Scientist: The target is an Hfq-related RNA-binding protein from an unclassified Synechococcus.

Target sequence: MTYRFSLADRAVVTDFNTGIPSVRRLQKVIKDRETLEVKLNTGDVFVGQLRWQDPDCLCLADTEGRESLLWRSAIAFIKVRPQS

Starting binder: SLKFSKEQRAFLDEFMDRLDALVNSGKATREQGNAVLDRVVRIAANPDKFREMKRTGLEDKLIAELQ

Computed backbone of the complex, before any changes:
């Protein structure tokens, strides 16, 4: 009746599904250097340019180049800000 | 094959102990535990993400979501 988790048979899943519409939109955000407003489930708000994305994270850089790793699962919403 | 530093391994062992407890007490299923562990292993395998996970307490939030 006792279950134990183990690392023995695990591999890092590296397959990043870029066919998902949200991922494709964010790829365009990176390419076009659009500014994002990202609100976390905590209520914290981050504004910056998206430098890269992966299955777990978005990497946002503010105007001073400071990078924040934002967990996808902690995001409440994303707004693409109009470019000036 | 996966390679972990001593710190990464100790973290994962402790995290697996927490998952073991949840599944064996009936608070989570094996399938839920496996899915969460896959995510945590992927994150811990990246040194920058590992540091950020510890800083933000992501593992605690993932455990809480199982309950």
């Amino acid at each position: 009746m006792t279950y134990r988790f183990s690392l023995a048979d695990r591999a890092v899943v590296t397959d990043f599904n870029t066919g998902i519409p949200s991922v494709r939109r964010l790829q365009k955000v990176i390419k076009d250097r659009e500014t994002l407003e990202v609100k976390l489930n905590t209520g914290d708000v981050f504004v910056g340019q998206l430098r890269w994305q992966d299955p777990d994270c978005l990497c946002l850089a503010d105007t001073e180049g400071r990078e924040s790793l934002l967990w996808r699962s902690a995001i409440a919403f994303i707004k693409v800000r109009p470019q000036s | 094959s996966l390679k972990f530093s001593k710190e990464q391994r100790a973290f994962l062992d402790e995290f697996m102990d927490r998952l073991d407890a949840l599944v064996n007490s009936g608070k989570a299923t094996r399938e839920q535990g496996n899915a969460v562990l896959d995510r945590v292993v992927r994150i811990a395998a990246n040194p920058d993400k590992f540091r950020e996970m510890k800083r933000t307490g992501l593992e605690d939030k993932l455990i809480a979501e199982l309950q």

Colleague: All structures and effects here come from a structure prediction model, and real binding may differ.

Scientist: What does M16L/D20Q/K49F/E52I do?

Colleague: It is predicted to diminish binding greatly, and the model cannot place the binder reliably. Originally, binder Met16 and Asp20 meet the target's Arg4 to Leu7 stretch, and Glu52 rests against target Leu69 and Trp71. Binder Lys49 forms salt bridges with target Asp54 and Asp56, which phenylalanine cannot do, though any of the four replacements could be responsible.

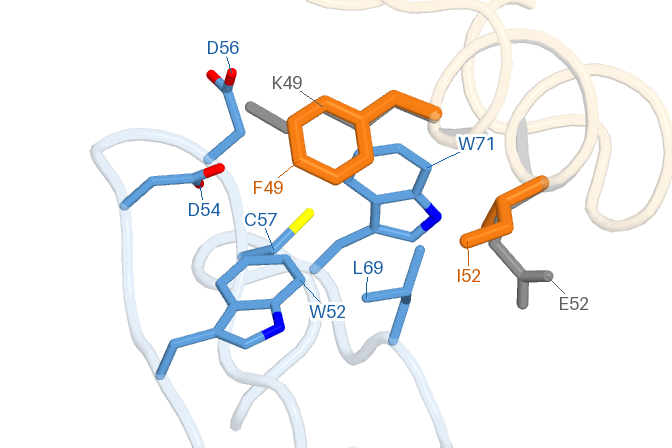
K49F and E52I are overlaid on the template's pose near target Asp54, Asp56 and Trp71, with old side chains gray, new ones orange and target residues blue. Here and below, any dashes link polar atoms that lie close in one sampled model; the text goes by what most predictions agree on, which may be fewer bonds.

Scientist: And L2F, in the binder's opening loop?

Colleague: That design is predicted to bind more weakly. Binder Leu2 lies against target Arg10, Ala11 and Val12, whereas with Phe2 the pose is uncertain. The larger ring may fit poorly in these surroundings.

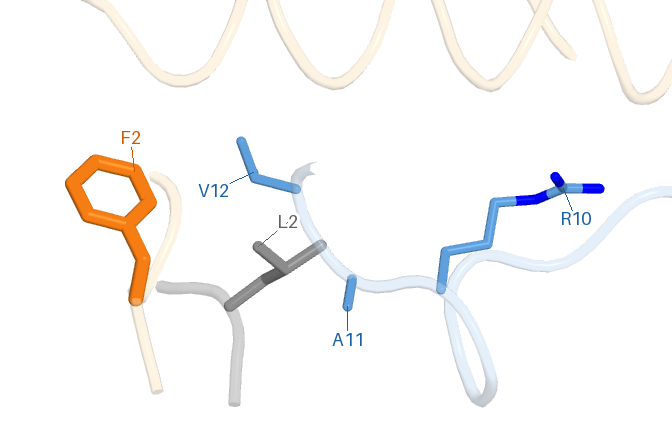
L2F is overlaid on the template's pose beside target Arg10, Ala11 and Val12.

Scientist: What about R9Q/K61L?

Colleague: The pair is predicted to boost binding greatly and becomes the template, the design that further replacements build on. Binder Lys61 has no stable contact, but Leu61 settles against target Ser73 and Ala74. Binder Gln9 only grazes target Leu7, which Arg9 lay against. Elsewhere, binder Asp38 gains contact with target Val13, and Lys49 with target Trp71. The added nonpolar contact at position 61 plausibly helps, but the two replacements are not separated.

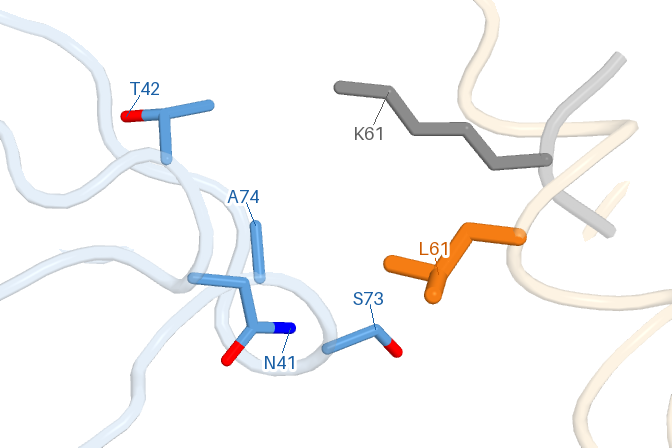
K61L is shown with target Ser73 and Ala74.

Scientist: How does R30I, in helix 2, compare?

Colleague: By the model it is more likely to bind, so Ile30 joins the template. Both the old and new side chains touch target Tyr3. A compact hydrophobic group may suit that aromatic ring better than a long, flexible, charged one.

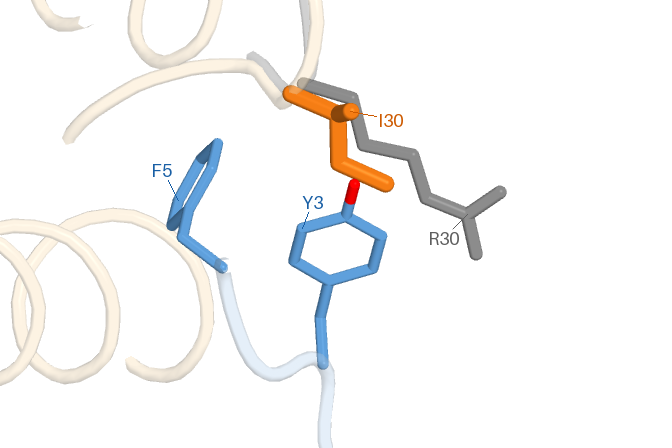
R30I is shown with target Tyr3 and Phe5.

Scientist: What happens with L37E/M53Y?

Colleague: Predicted binding is much weaker, with no dependable pose. In the template, binder Leu37 sits against target Phe5 and Arg10, and Met53 against target Trp71. Glutamate may bury a charge beside Phe5, or tyrosine may crowd Trp71.

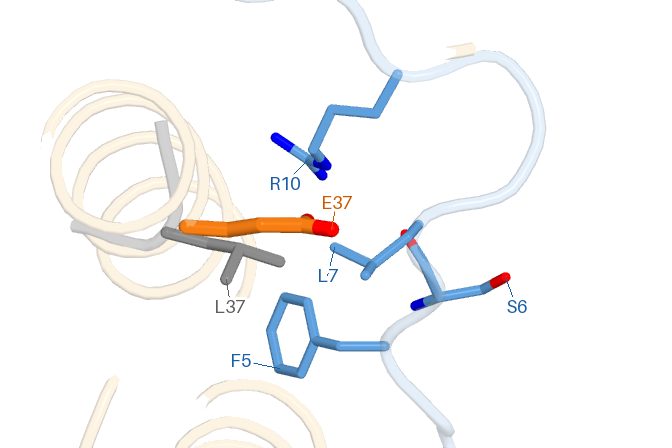
L37E is overlaid on the template's pose near target Phe5, Leu7 and Arg10.

Scientist: And M16L/R39M/M53S/L58V?

Colleague: This design is far less likely to bind, by the model, and its placement is unresolved. Binder Met16 normally covers target Phe5, Ser6 and Leu7, while Arg39 hydrogen-bonds to target Ser73, a bond methionine is poorly suited to replace. Binder Met53 and Leu58 both touch target Trp71, so shrinking them could leave that ring exposed.

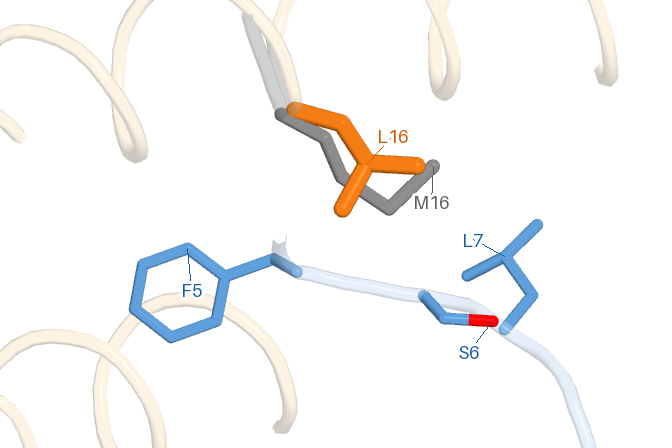
M16L is overlaid on the template's pose beside target Phe5, Ser6 and Leu7.

Scientist: What does L2F/L12F give?

Colleague: It is predicted to diminish binding sharply. Binder Phe12 still touches target Leu7, as Leu12 does, but Phe2 holds none of Leu2's contacts with target Arg10, Ala11 and Val12. That loss may contribute, although an effect of Phe12 cannot be excluded.

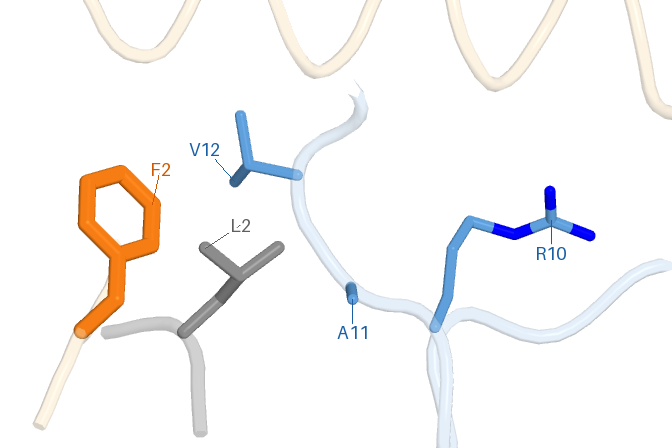
L2F is shown with target Arg10, Ala11 and Val12.

Scientist: What about V41I, in helix 2?

Colleague: Predicted binding is essentially unchanged, and the template keeps valine. Binder Val41 only brushes target Leu7, Arg10 and Val12, while Ile41 makes fuller contact with Leu7. Binder Asn34 gains a backbone hydrogen bond with target Arg10 but loses contact with target Phe5, so the changes may cancel.

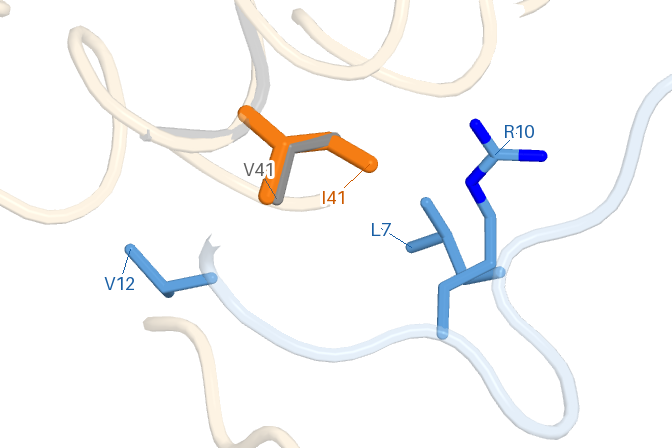
V41I is shown with target Leu7, Arg10 and Val12.

Scientist: How does L2D/V23I/D38F/E65D fare?

Colleague: It is predicted to bind much more weakly, and no trustworthy pose emerges. Phenylalanine cannot keep binder Asp38's salt bridge with target Arg10, and Asp2 puts a charge where leucine meets target Ala11 and Val12. Binder Val23 touches target Tyr3 and Phe5, while Glu65 merely skims target Ser73. The first two changes look chemically costly, but neither is isolated.

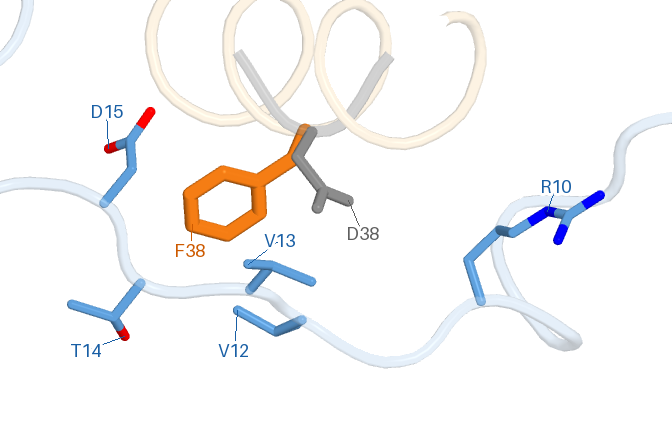
D38F is shown with target Arg10, Val12 and Val13.

Scientist: And L37F alone?

Colleague: That replacement is predicted to diminish binding greatly. Binder Leu37 fits against target Phe5 and Arg10, but with Phe37 the model finds no convincing arrangement. Since both residues are hydrophobic, size and shape probably matter here.

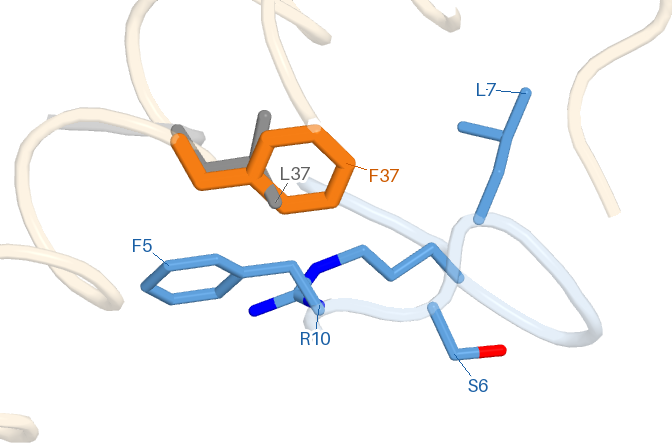
L37F is shown with target Phe5, Leu7 and Arg10.

Scientist: What comes of D20Y/N24I/N34E/R39D?

Colleague: By the model, binding becomes far less likely, and the pose is unclear. All four original residues make polar contacts. Binder Asp20 pairs with target Arg4 and hydrogen-bonds to the backbone of target Phe5, and Asn24 bonds to the backbone of target Tyr3. Binder Asn34 and Arg39 bond to target Arg10 and Ser73, respectively. Disturbing so many directional bonds at once may explain the result.

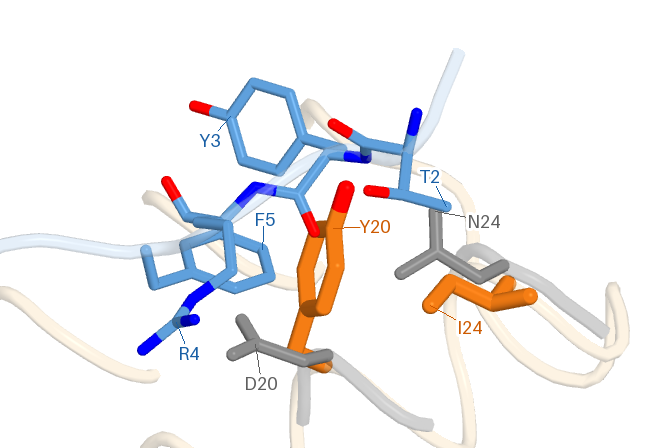
D20Y and N24I are overlaid on the template's pose along target Thr2, Tyr3, Arg4 and Phe5.

Scientist: What about M16F/N34Q?

Colleague: Much weaker binding is predicted. Binder Phe16 keeps methionine's contacts with target Phe5, Ser6 and Leu7, but Gln34 lacks asparagine's hydrogen bond to target Arg10 and only grazes target Tyr3, Phe5 and Asp9. Binder Asp38 also loses its salt bridge to Arg10, and Leu2 leaves target Ala11 and Val12, although Val41 gains contact with Leu7. Either replacement could be unsettling the region around Arg10.

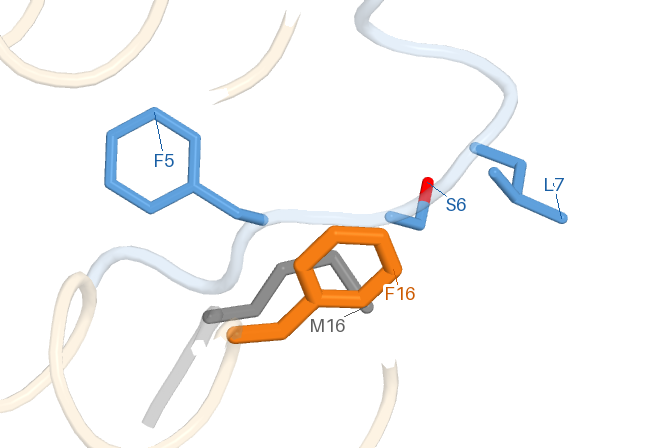
M16F is shown with target Phe5, Ser6 and Leu7.

Scientist: And G33W/D38S/I43R/E52A?

Colleague: The set is predicted to diminish binding severely, leaving the binder's position in doubt. Binder Gly33 sits just within reach of target Phe5, where tryptophan may not fit, and Ser38 lacks the charge that pairs with target Arg10. Binder Ile43 and Glu52 both contact target Trp71, so making one charged and the other small could also hurt.

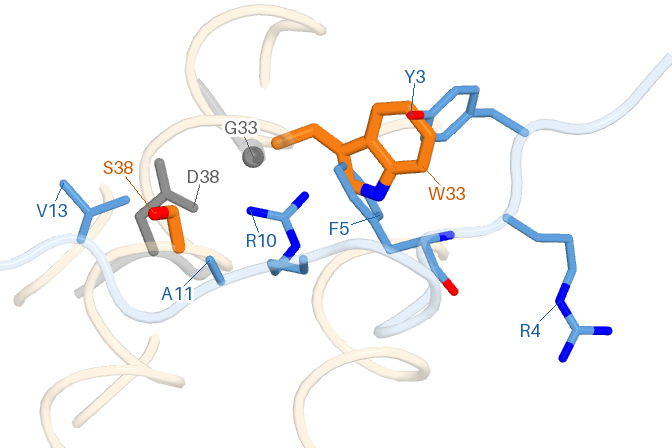
G33W and D38S are overlaid on the template's pose near target Phe5, Arg10 and Val13.

Scientist: What does D20E/I30V do?

Colleague: It is predicted to bind more weakly. Binder Glu20 keeps the hydrogen bond to the backbone of target Phe5 but loses the salt bridge with target Arg4. Binder Val30 still touches target Tyr3, while Asp38 loses contact with target Val13. Both replacements preserve the chemistry, which suggests that side-chain length matters at one or both positions.

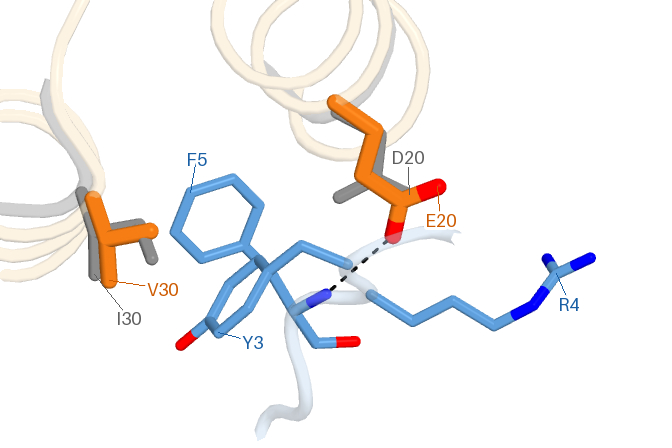
D20E and I30V are shown with target Tyr3, Arg4 and Phe5.

Scientist: How about L2F/F4V/A45L/D48I?

Colleague: This combination is predicted to bind more tightly, and all four enter the template. Binder Phe2 now lies against target Leu7, Arg10 and Val12, while Val4 gives up Phe4's contact with Leu7. Binder Leu45 rests on target Val12, which Ala45 hardly reaches and binder Arg42 now leaves. Position 48 has no stable target contact either way. Phe2 appears in two earlier designs with weaker predicted binding, both retaining Phe4, so the smaller Val4 may make room for it. That remains an inference, since four residues change together.

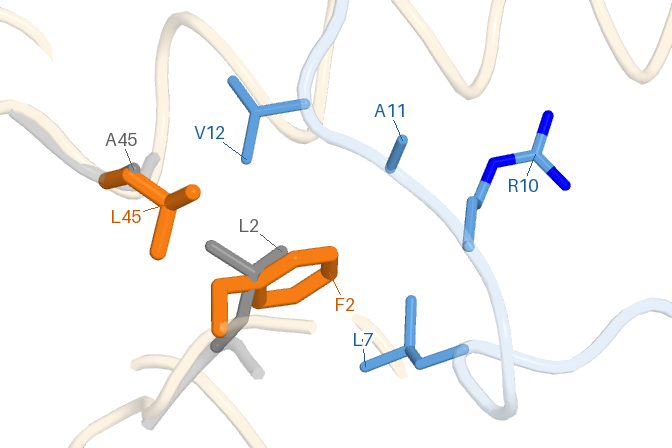
L2F and A45L are shown with target Leu7, Arg10, Ala11 and Val12.

Scientist: What happens with L12Q/N34T?

Colleague: The model makes it much less likely to bind and cannot settle on a pose. Binder Leu12 offers target Leu7 a hydrophobic partner, whereas glutamine is polar. Binder Asn34 touches target Phe5 and hydrogen-bonds to target Arg10, which the shorter threonine may not manage.

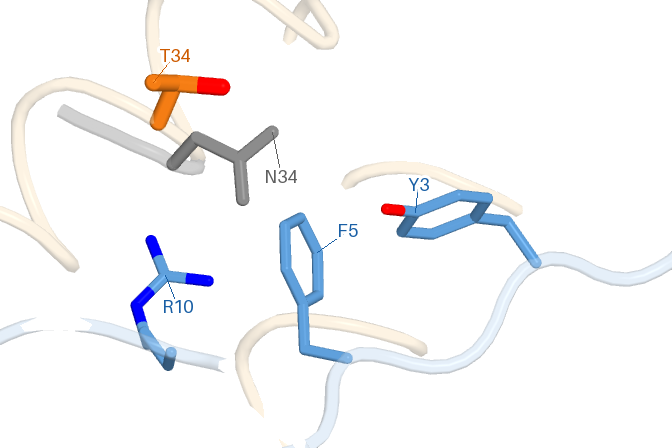
N34T is overlaid on the template's pose near target Tyr3, Phe5 and Arg10.

Scientist: And S1E/D38L?

Colleague: The pair is predicted to diminish binding greatly. Binder Leu38 still touches target Arg10, but the salt bridge and the contact with target Val13 disappear. Binder Glu1 loses serine's faint contact with target Arg10 and Ala11, and Phe2 comes away from target Leu7, Arg10 and Val12. Either the lost charge pair or the displaced loop could account for it.

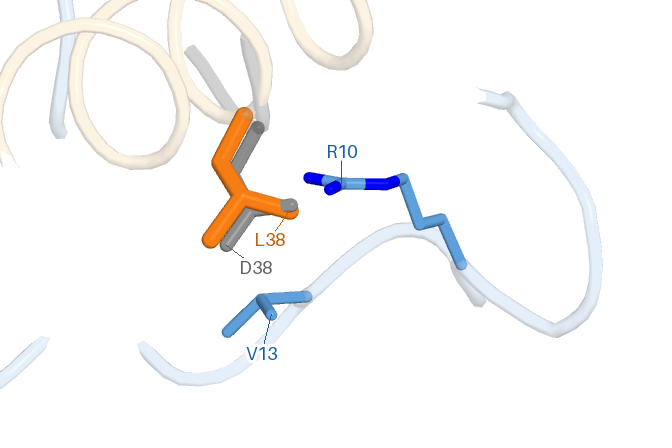
D38L is shown with target Arg10 and Val13.

Scientist: Which design is best overall?

Colleague: The one carrying L2F/F4V/R9Q/R30I/A45L/D48I/K61L. It is predicted to bind much more tightly than the starting binder, and the model is confident in its interface.

Its sequence is: SFKVSKEQQAFLDEFMDRLDALVNSGKATIEQGNAVLDRVVRIALNPIKFREMKRTGLEDLLIAELQ

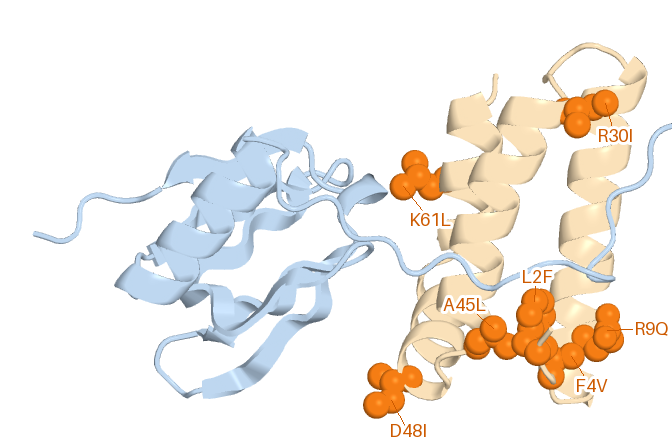
The final complex shows the target in pale blue and the binder in pale orange, with side chains that differ from the start as orange spheres.

Scientist: So what does this target want from a binder?

Colleague: The predictions favor well-fitted hydrophobic cover over two regions. In the first, binder Ile30 meets target Tyr3; Met16, Leu19, Val23 and Leu37 surround target Phe5; and Phe2, Leu12 and Leu45 cover target Leu7 and Val12 between them. In the second, binder Ile43, Met53 and Leu58 gather around target Trp71, with Leu61 against target Ser73 and Ala74.

They also favor keeping the polar partners. Binder Asp20 and Asn24 bond to the target's backbone, Asp20 pairs with target Arg4, and Asn34 and Asp38 hold target Arg10. Binder Arg39 bonds to target Ser73, while Arg42 and Lys49 supply positive charge for target Asp56, with Lys49 also reaching Asp54.

The predictions argue against phenylalanine at binder position 37, or at position 2 while Phe4 remains. They also disfavor stripping the charge from Asp38, replacing Asn34 or reducing the cover on target Trp71, though that evidence comes only from designs with several replacements.